Scientist: The target is an SCP2 domain-containing protein from Nitrososphaerota, possibly just one domain of it, and the binder is a nanobody, numbered sequentially along its chain.

Target: MVNKSLSALRELVALASEKPLIKMRTARMVKTFQFKPSDSPPYYLQIVNGVLKVGEGEATNPVATIIATDEDLAGIIKGNVDPVQLFFAGRVKVQGSLFDAQELATILRDAAR

Starting nanobody: EVQLVESGGGLVQAGESLRLSCAASGSIFPLIFTGWYRQPPGKQREGVAAILGSTSIYYAESVKGRFAISKANAKNTVYLQMNSLRPEDTAVYYCKVDDDESEYWGQGTQVTVSS

Predicted structure:
């Protein structure tokens, strides 16, 4: 079964491929972001030179790991909730680079528009 | 090895004001997140106010319009101005900062608001 946040991420990646600003924003990135829902299987987003790819399971060298419920992750990915507010409230935890996680949050927000 | 020291707490009457300070010492790193949290008696710690980066400010709904967070970079100090205090604001208040890979917490300062 595909969880809500993974499905949302796949849809967002498909939409992002049509957005020149997202391609420009990510053109020099080589980063992998791990998502670990507390109540669903993990998945990851790989960004390599403007190309965004979704993978299931655990990545080998993520710059940051985002931990939250599946519902909260889906809300972040769809642009329905401010991830910084959830981090402030303790509902999202970040392992690894907080700077890179903040950059990811901005990319997701812009891609969802 | 950043150390955070909160001060400015105390006992006050409802409707009064307090200003909390959080002084950072030790090695200075680029700080990404700076915030105030509180733990009311018998309850879980909750966020009160935060600054992300240089300009993004967040408040808990229960304190909007009454509390103001600010920082003085030259003094490595973060402030929480607490106005129109209510008994439900009674808590131990903690300062938290995050650099890129670490979080740091103060030891807390008690604020007690009597009715």
């Amino acid at each position: 079964m595909v969880n809500k946040s993974l499905s949302a991420l796949r849809e967002l990646v498909a939409l992002a491929s049509e957005k020149p600003l997202i391609k420009m924003r990510t053109a020099r990135m080589v980063k992998t972001f791990q998502f670990k829902p507390s109540d669903s299987p993990p998945y990851y987003l790989q960004i390599v030179n403007g190309v965004l790819k979704v993978g299931e399971g655990e990545a080998t060298n993520p710059v940051a790991t985002i931990i939250a419920t599946d519902e909260d992750l889906a809300g972040i990915i769809k642009g329905n909730v401010d991830p910084v507010q959830l981090f402030f409230a303790g509902r999202v935890k970040v392992q690894g680079s907080l700077f890179d996680a903040q950059e990811l949050a901005t990319i997701l927000r812009d891609a969802a528009r | 090895e950043v150390q955070l020291v909160e001060s400015g707490g105390g006992l006050v009457q409802a409707g009064e004001s307090l200003r909390l300070s959080c002084a950072a010492s030790g090695s200075i790193f680029p700080l990404i997140f700076t915030g105030w949290y509180r733990q009311p008696p018998g309850k879980q710690r909750e966020g009160v106010a935060a600054i992300l980066g240089s300009t993004s400010i967040y408040y808990a709904e229960s304190v909007k319009g009454r509390f103001a967070i600010s920082k003085a970079n030259a003094k490595n100090t973060v402030y929480l101005q607490m106005n129109s205090l209510r008994p439900e604001d009674t808590a131990v208040y903690y300062c938290k900062v995050d650099d890129d890979e670490s979080e740091y917490w103060g030891q807390g300062t008690q604020v007690t608001v009597s009715s």

What is the site like?

Colleague: Target Val84, Gln85, Phe87, Phe88, Leu98, Phe99 and Gln102 lie in helices, and Val63, Asp82, Gly96 and Ser97 in loops. All structures and outcomes here come from computation, with nothing measured experimentally. The starting nanobody has no reliably predicted pose.

Scientist: What does Tyr58Arg + Glu101Arg do to it?

Colleague: It ranks better and becomes the running best. Arg58, in the binder's CDR2 loop, forms a salt bridge with target Asp82 and lies against Val84 and Phe88. Arg101, in CDR3, makes no lasting contact, though the mutations arrive together and either could contribute.

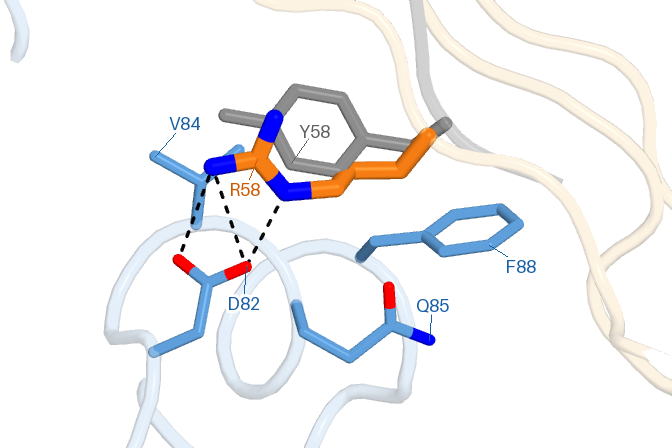
Tyr58Arg beside target Asp82, Val84, Gln85 and Phe88, with the old side chain gray, the new one orange and the target's residues blue. Throughout, dashed lines are the polar contacts of just the one model drawn; the text goes by what most predictions agree on, which may be fewer bonds.

Scientist: And Leu52Phe, in CDR2?

Colleague: This is predicted to strengthen binding and is carried forward. The leucine touches target Val84 and Gln102, while the phenylalanine also reaches Phe87 and Leu98. The larger ring probably covers more of this hydrophobic surface.

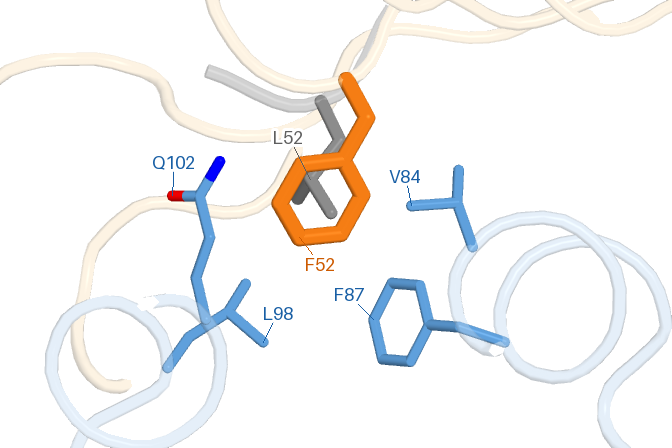
Leu52Phe with target Val84, Phe87, Leu98 and Gln102.

Scientist: How about Ile32Met + Asp100Gln?

Colleague: The pair ranks worse and is dropped. In CDR1, Met32 touches target Leu98 and Phe99 just as isoleucine does. In CDR3, Asp100 hydrogen-bonds to target Ser97 and the backbone of Leu98 and Phe99, but Gln100 keeps only a backbone-to-backbone bond with Leu98. The longer side chain may be unable to place its polar tip there.

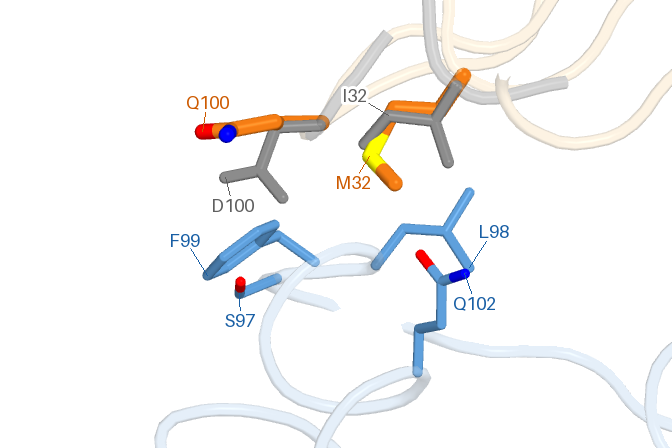
Asp100Gln and Ile32Met near target Ser97, Leu98, Phe99 and Gln102.

Scientist: What happens with Ile32Ser + Phe52Thr?

Colleague: It ranks far worse, with no dependable pose. In the running best, these two positions cover target Val84, Phe87, Leu98, Phe99 and Gln102. Small polar side chains presumably leave much of that surface bare.

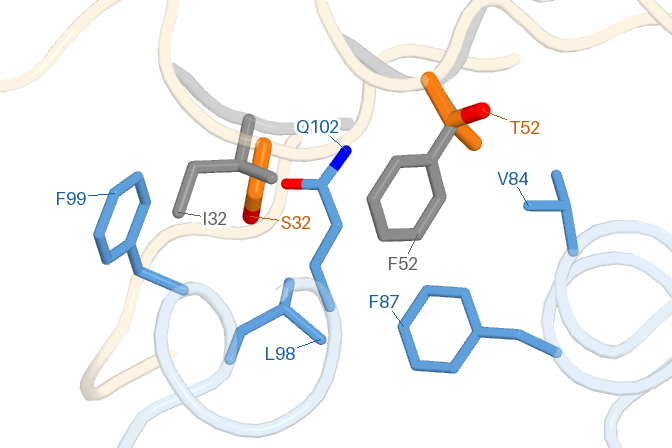
Phe52Thr and Ile32Ser, laid onto the earlier pose, with target Val84, Phe87, Leu98, Phe99 and Gln102.

Scientist: Next is Phe52Thr + Arg58Tyr + Asp98Lys.

Colleague: That is predicted to weaken binding greatly, and the pose becomes uncertain. It removes the ring at 52 and the salt bridge to target Asp82, and reverses the charge at CDR3 position 98, which touches target Leu98. Their shares of the loss can't be separated.

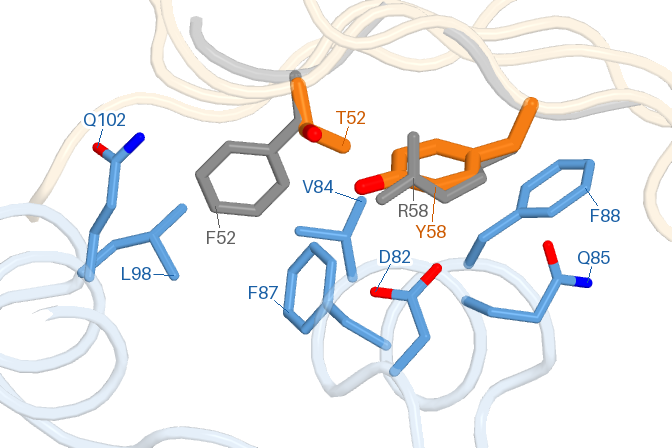
Arg58Tyr and Phe52Thr, laid onto the earlier pose, near target Asp82, Val84, Phe87, Phe88 and Leu98.

Scientist: And Asp98Thr + Asp100Ala?

Colleague: This also ranks far worse and gives no reliable pose. Binder Asp98 only rests against target Leu98, whereas Asp100 supplies several hydrogen bonds. Alanine's methyl group can make none, which is a plausible cause.

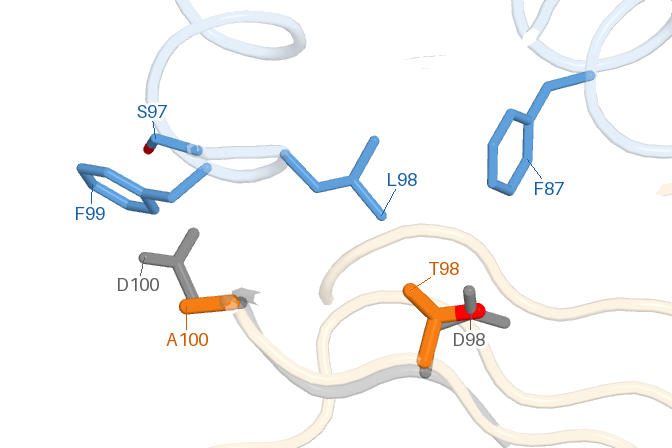
Asp100Ala and Asp98Thr with target Phe87, Ser97, Leu98 and Phe99.

Scientist: What does Phe33Trp do, in CDR1?

Colleague: On its own it ranks far worse, leaving the pose unresolved. Binder Phe33 nestles against target Phe87 and Phe88. Tryptophan is aromatic too, but its double ring is probably too bulky for that space.

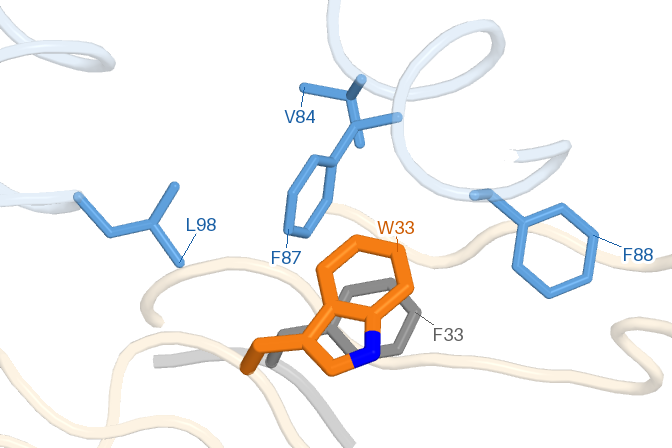
Phe33Trp among target Val84, Phe87, Phe88 and Leu98.

Scientist: How does Ser56Arg + Asp98Asn fare?

Colleague: It is predicted to strengthen binding, and both mutations join the running best. In CDR2, Ser56 has no stable contact, while the longer Arg56 lies along target Val84 and hydrogen-bonds to Gln102. Binder Asn98 still touches target Leu98, now without a charge beside that nonpolar side chain. Either change could help.

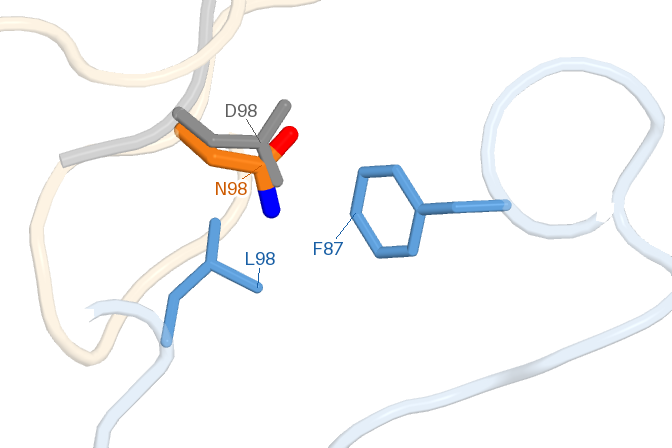
Asp98Asn beside target Phe87 and Leu98.

Scientist: Then Ile32Trp + Phe52Ser + Tyr59Met?

Colleague: It ranks worse and isn't kept. Trp32 trades target Leu98 for Gln102 while holding Phe99, and Ser52 only grazes Val84. CDR2 position 59 just brushes target Phe88 either way. Binder Arg101 gains contact with target Gly96, but Arg56 leaves Val84. Thinner hydrophobic coverage may explain the decline.

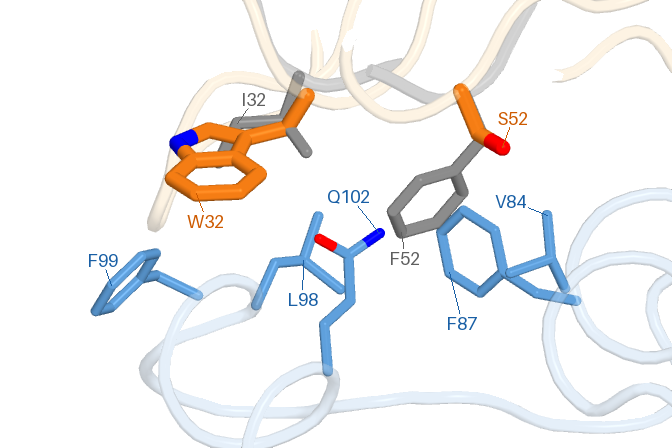
Ile32Trp and Phe52Ser with target Val84, Phe87, Leu98, Phe99 and Gln102.

Scientist: What about Arg58Tyr + Asn98Val?

Colleague: Weaker binding is predicted, so the running best stands. Tyr58 hydrogen-bonds to target Asp82 and rests on it, Val84, Gln85 and Phe88, while binder Arg56 takes over the salt bridge. Val98 still touches target Leu98. However, binder Phe52 loses target Phe87, and Asp100 loses its hydrogen bond and packing with Ser97.

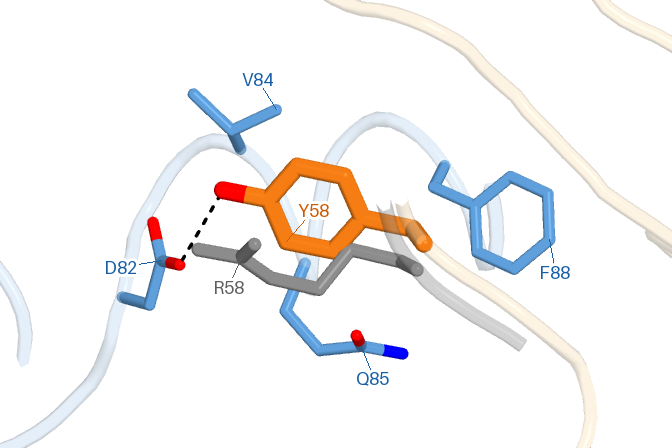
Arg58Tyr with target Asp82, Val84, Gln85 and Phe88.

Scientist: And Phe29Glu + Thr34Leu + Arg58Tyr?

Colleague: This ranks better, and all three are carried forward. Tyr58 makes the same contacts as in the previous step, and Arg56 again pairs with target Asp82. Binder Phe52 slips off target Phe87 and Leu98, but Asp100 keeps Ser97, hinting that valine at 98 caused the earlier trouble. CDR1 positions 29 and 34 have no steady contact before or after, so any effect of theirs is likely indirect, and tyrosine can't take sole credit.

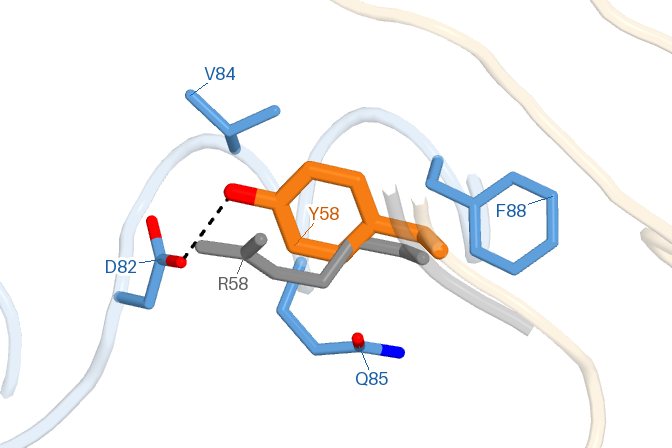
Arg58Tyr against target Asp82, Val84, Gln85 and Phe88.

Scientist: What comes of Phe33Lys + Tyr58Leu?

Colleague: It ranks far worse, and no trustworthy pose remains. Lysine would put a charge against target Phe87 and Phe88, and leucine lacks the hydroxyl that bonds to target Asp82. Two rings that touch target Phe88 disappear at once.

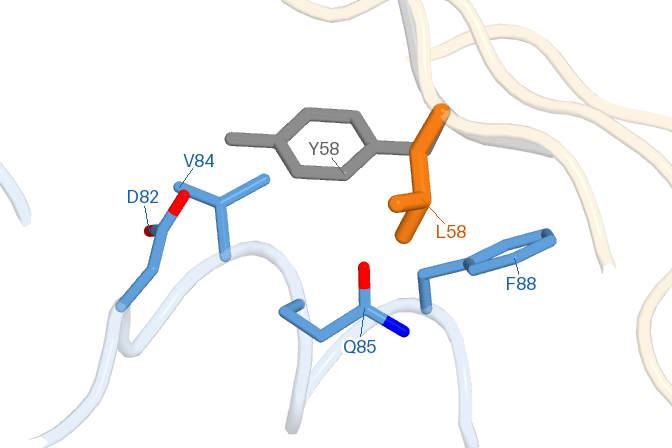
Tyr58Leu, laid onto the earlier pose, near target Asp82, Val84, Gln85 and Phe88.

Scientist: How about Asn98Ser + Asp100Asn?

Colleague: The pair is predicted to weaken binding and is set aside. Ser98 hardly reaches target Leu98, while Asn100 keeps all of aspartate's contacts with target Ser97, Leu98 and Phe99. The cost may be the reduced packing at 98, or a neutral amide accepting hydrogen bonds less strongly than a carboxylate.

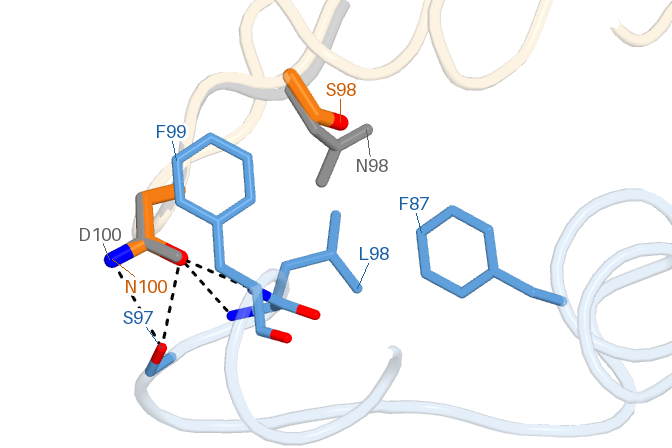
Asp100Asn and Asn98Ser with target Phe87, Ser97, Leu98 and Phe99.

Scientist: And Ile32Phe + Phe52Asn + Asp100Val?

Colleague: That ranks far worse. Position 32 moves from target Leu98 to Phe99, and Asn52 keeps Val84 and hydrogen-bonds to Gln102. Val100 touches target Phe99 but loses every hydrogen bond, which one new bond at 52 seems unable to offset. Binder Arg56 and Arg101 also come away from target Val84 and Ser97, respectively.

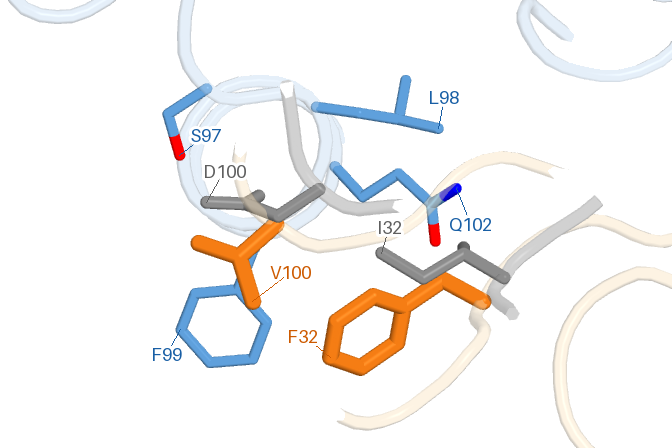
Asp100Val and Ile32Phe near target Ser97, Leu98, Phe99 and Gln102.

Scientist: What does Ser54Gly + Ser102Asn do?

Colleague: It ranks about the same, so the running best stays. Neither binder position, 54 in CDR2 or 102 in CDR3, engages the target steadily before or after.

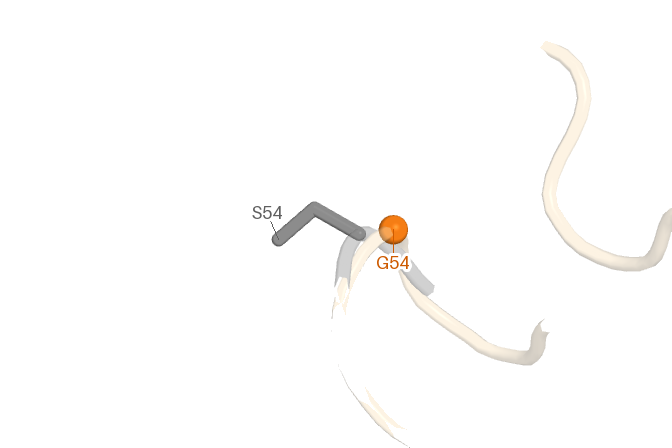
Ser54Gly, with no target residue close enough to draw.

Scientist: And Leu34Met + Ser54Glu?

Colleague: Predicted binding is essentially unchanged, and neither is adopted. Both positions stay out of regular contact, which probably explains why even a new charge at 54 is tolerated.

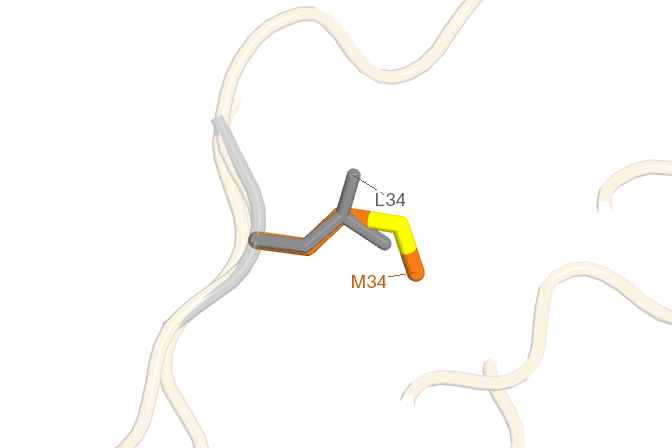
Leu34Met, with no target residue near enough to show.

Scientist: How does Phe52Leu + Asp100Ser turn out?

Colleague: A large weakening of binding is predicted. Leu52 still touches target Val84 and Gln102, but Ser100 retains only the backbone bond to target Leu98, and its lone hydroxyl seems a poor substitute for a carboxylate. Binder Phe33, Arg56 and Tyr58 also lose packing against target Phe88, Val84 and Asp82, respectively.

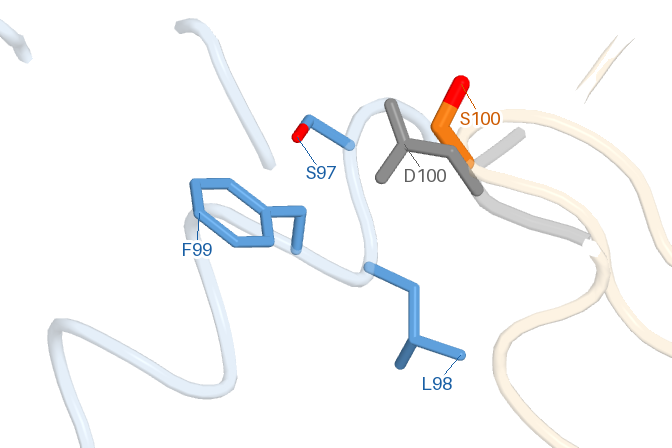
Asp100Ser beside target Ser97, Leu98 and Phe99.

Scientist: What about Ala50Leu + Asp100Tyr?

Colleague: It ranks far worse. In CDR2, Leu50 touches target Phe88 as alanine does, but may crowd binder Phe33, which loses that contact. Tyr100 keeps the backbone bond to target Leu98 and leans on Phe99, yet gives up the other hydrogen bonds. Binder Arg56 also leaves target Val84, and Arg101 leaves Ser97.

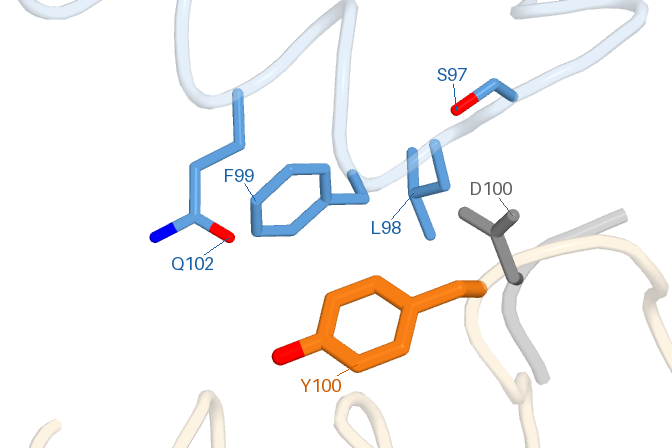
Asp100Tyr with target Ser97, Leu98, Phe99 and Gln102.

Scientist: And Phe52Leu + Tyr58Asp?

Colleague: This ranks worse and is discarded. Leu52 holds target Val84 but loses Gln102. Asp58 hydrogen-bonds to target Gln85 and touches Phe88, but loses Val84 and Asp82, whose like charge may repel it. Binder Phe33 parts from target Phe88 as well.

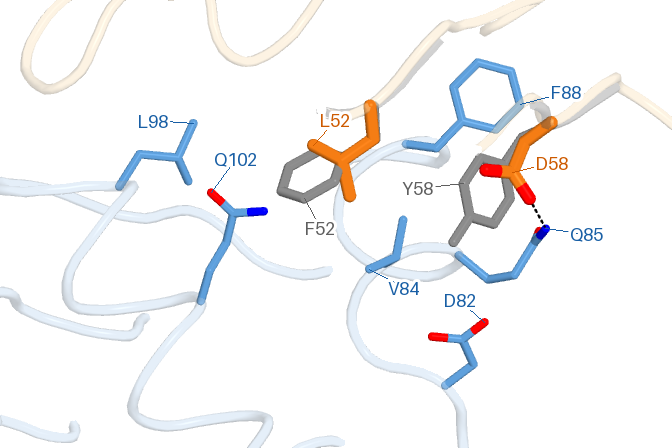
Tyr58Asp and Phe52Leu near target Asp82, Val84, Gln85, Phe88, Leu98 and Gln102.

Scientist: Which design is best overall?

Colleague: The one carrying Phe29Glu + Thr34Leu + Leu52Phe + Ser56Arg + Asp98Asn + Glu101Arg, with its original Tyr58 restored. It ranks far better than the start, and its interface is confidently predicted.

Its sequence: EVQLVESGGGLVQAGESLRLSCAASGSIEPLIFLGWYRQPPGKQREGVAAIFGSTRIYYAESVKGRFAISKANAKNTVYLQMNSLRPEDTAVYYCKVNDDRSEYWGQGTQVTVSS

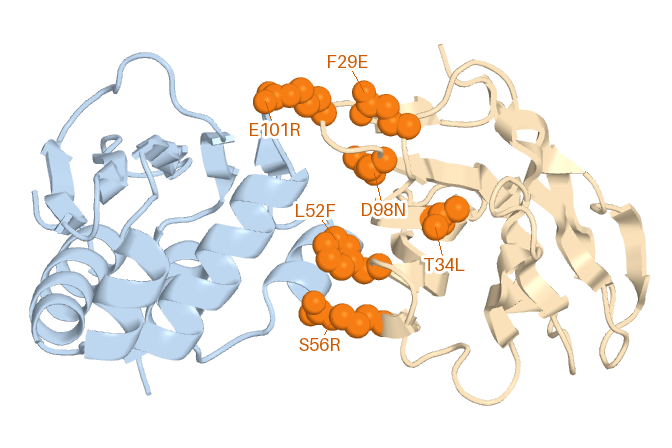
The whole final complex, with the target pale blue, the binder pale orange and side chains that differ from the start as orange spheres.

Scientist: So what does this target want from a binder?

Colleague: The predictions favor well-fitted hydrophobic side chains with polar anchors around them. Binder Phe33 meets target Phe87 and Phe88, Phe52 covers Val84 and Gln102, Ile32 touches Leu98, and the small Ala50 sits against Phe88. The single-mutation evidence favors phenylalanine over tryptophan at 33 and over leucine at 52.

On one side, binder Arg56 pairs with target Asp82, while Tyr58 hydrogen-bonds to it and spreads over Val84, Gln85 and Phe88. Framework Tyr37 bonds to the backbone of target Phe88. On the other side, binder Asp100 bonds to target Ser97 and the backbone of Leu98 and Phe99, flanked by Asn98 on Leu98 and Arg101 on Ser97. Every variant replacing Asp100 ranks lower, though each carries other mutations too.

Binder positions 54 and 102 look tolerant. The predictions argue against extra bulk or charge at 33, small polar residues at 52, an acid facing target Asp82, and giving up the short carboxylate at 100.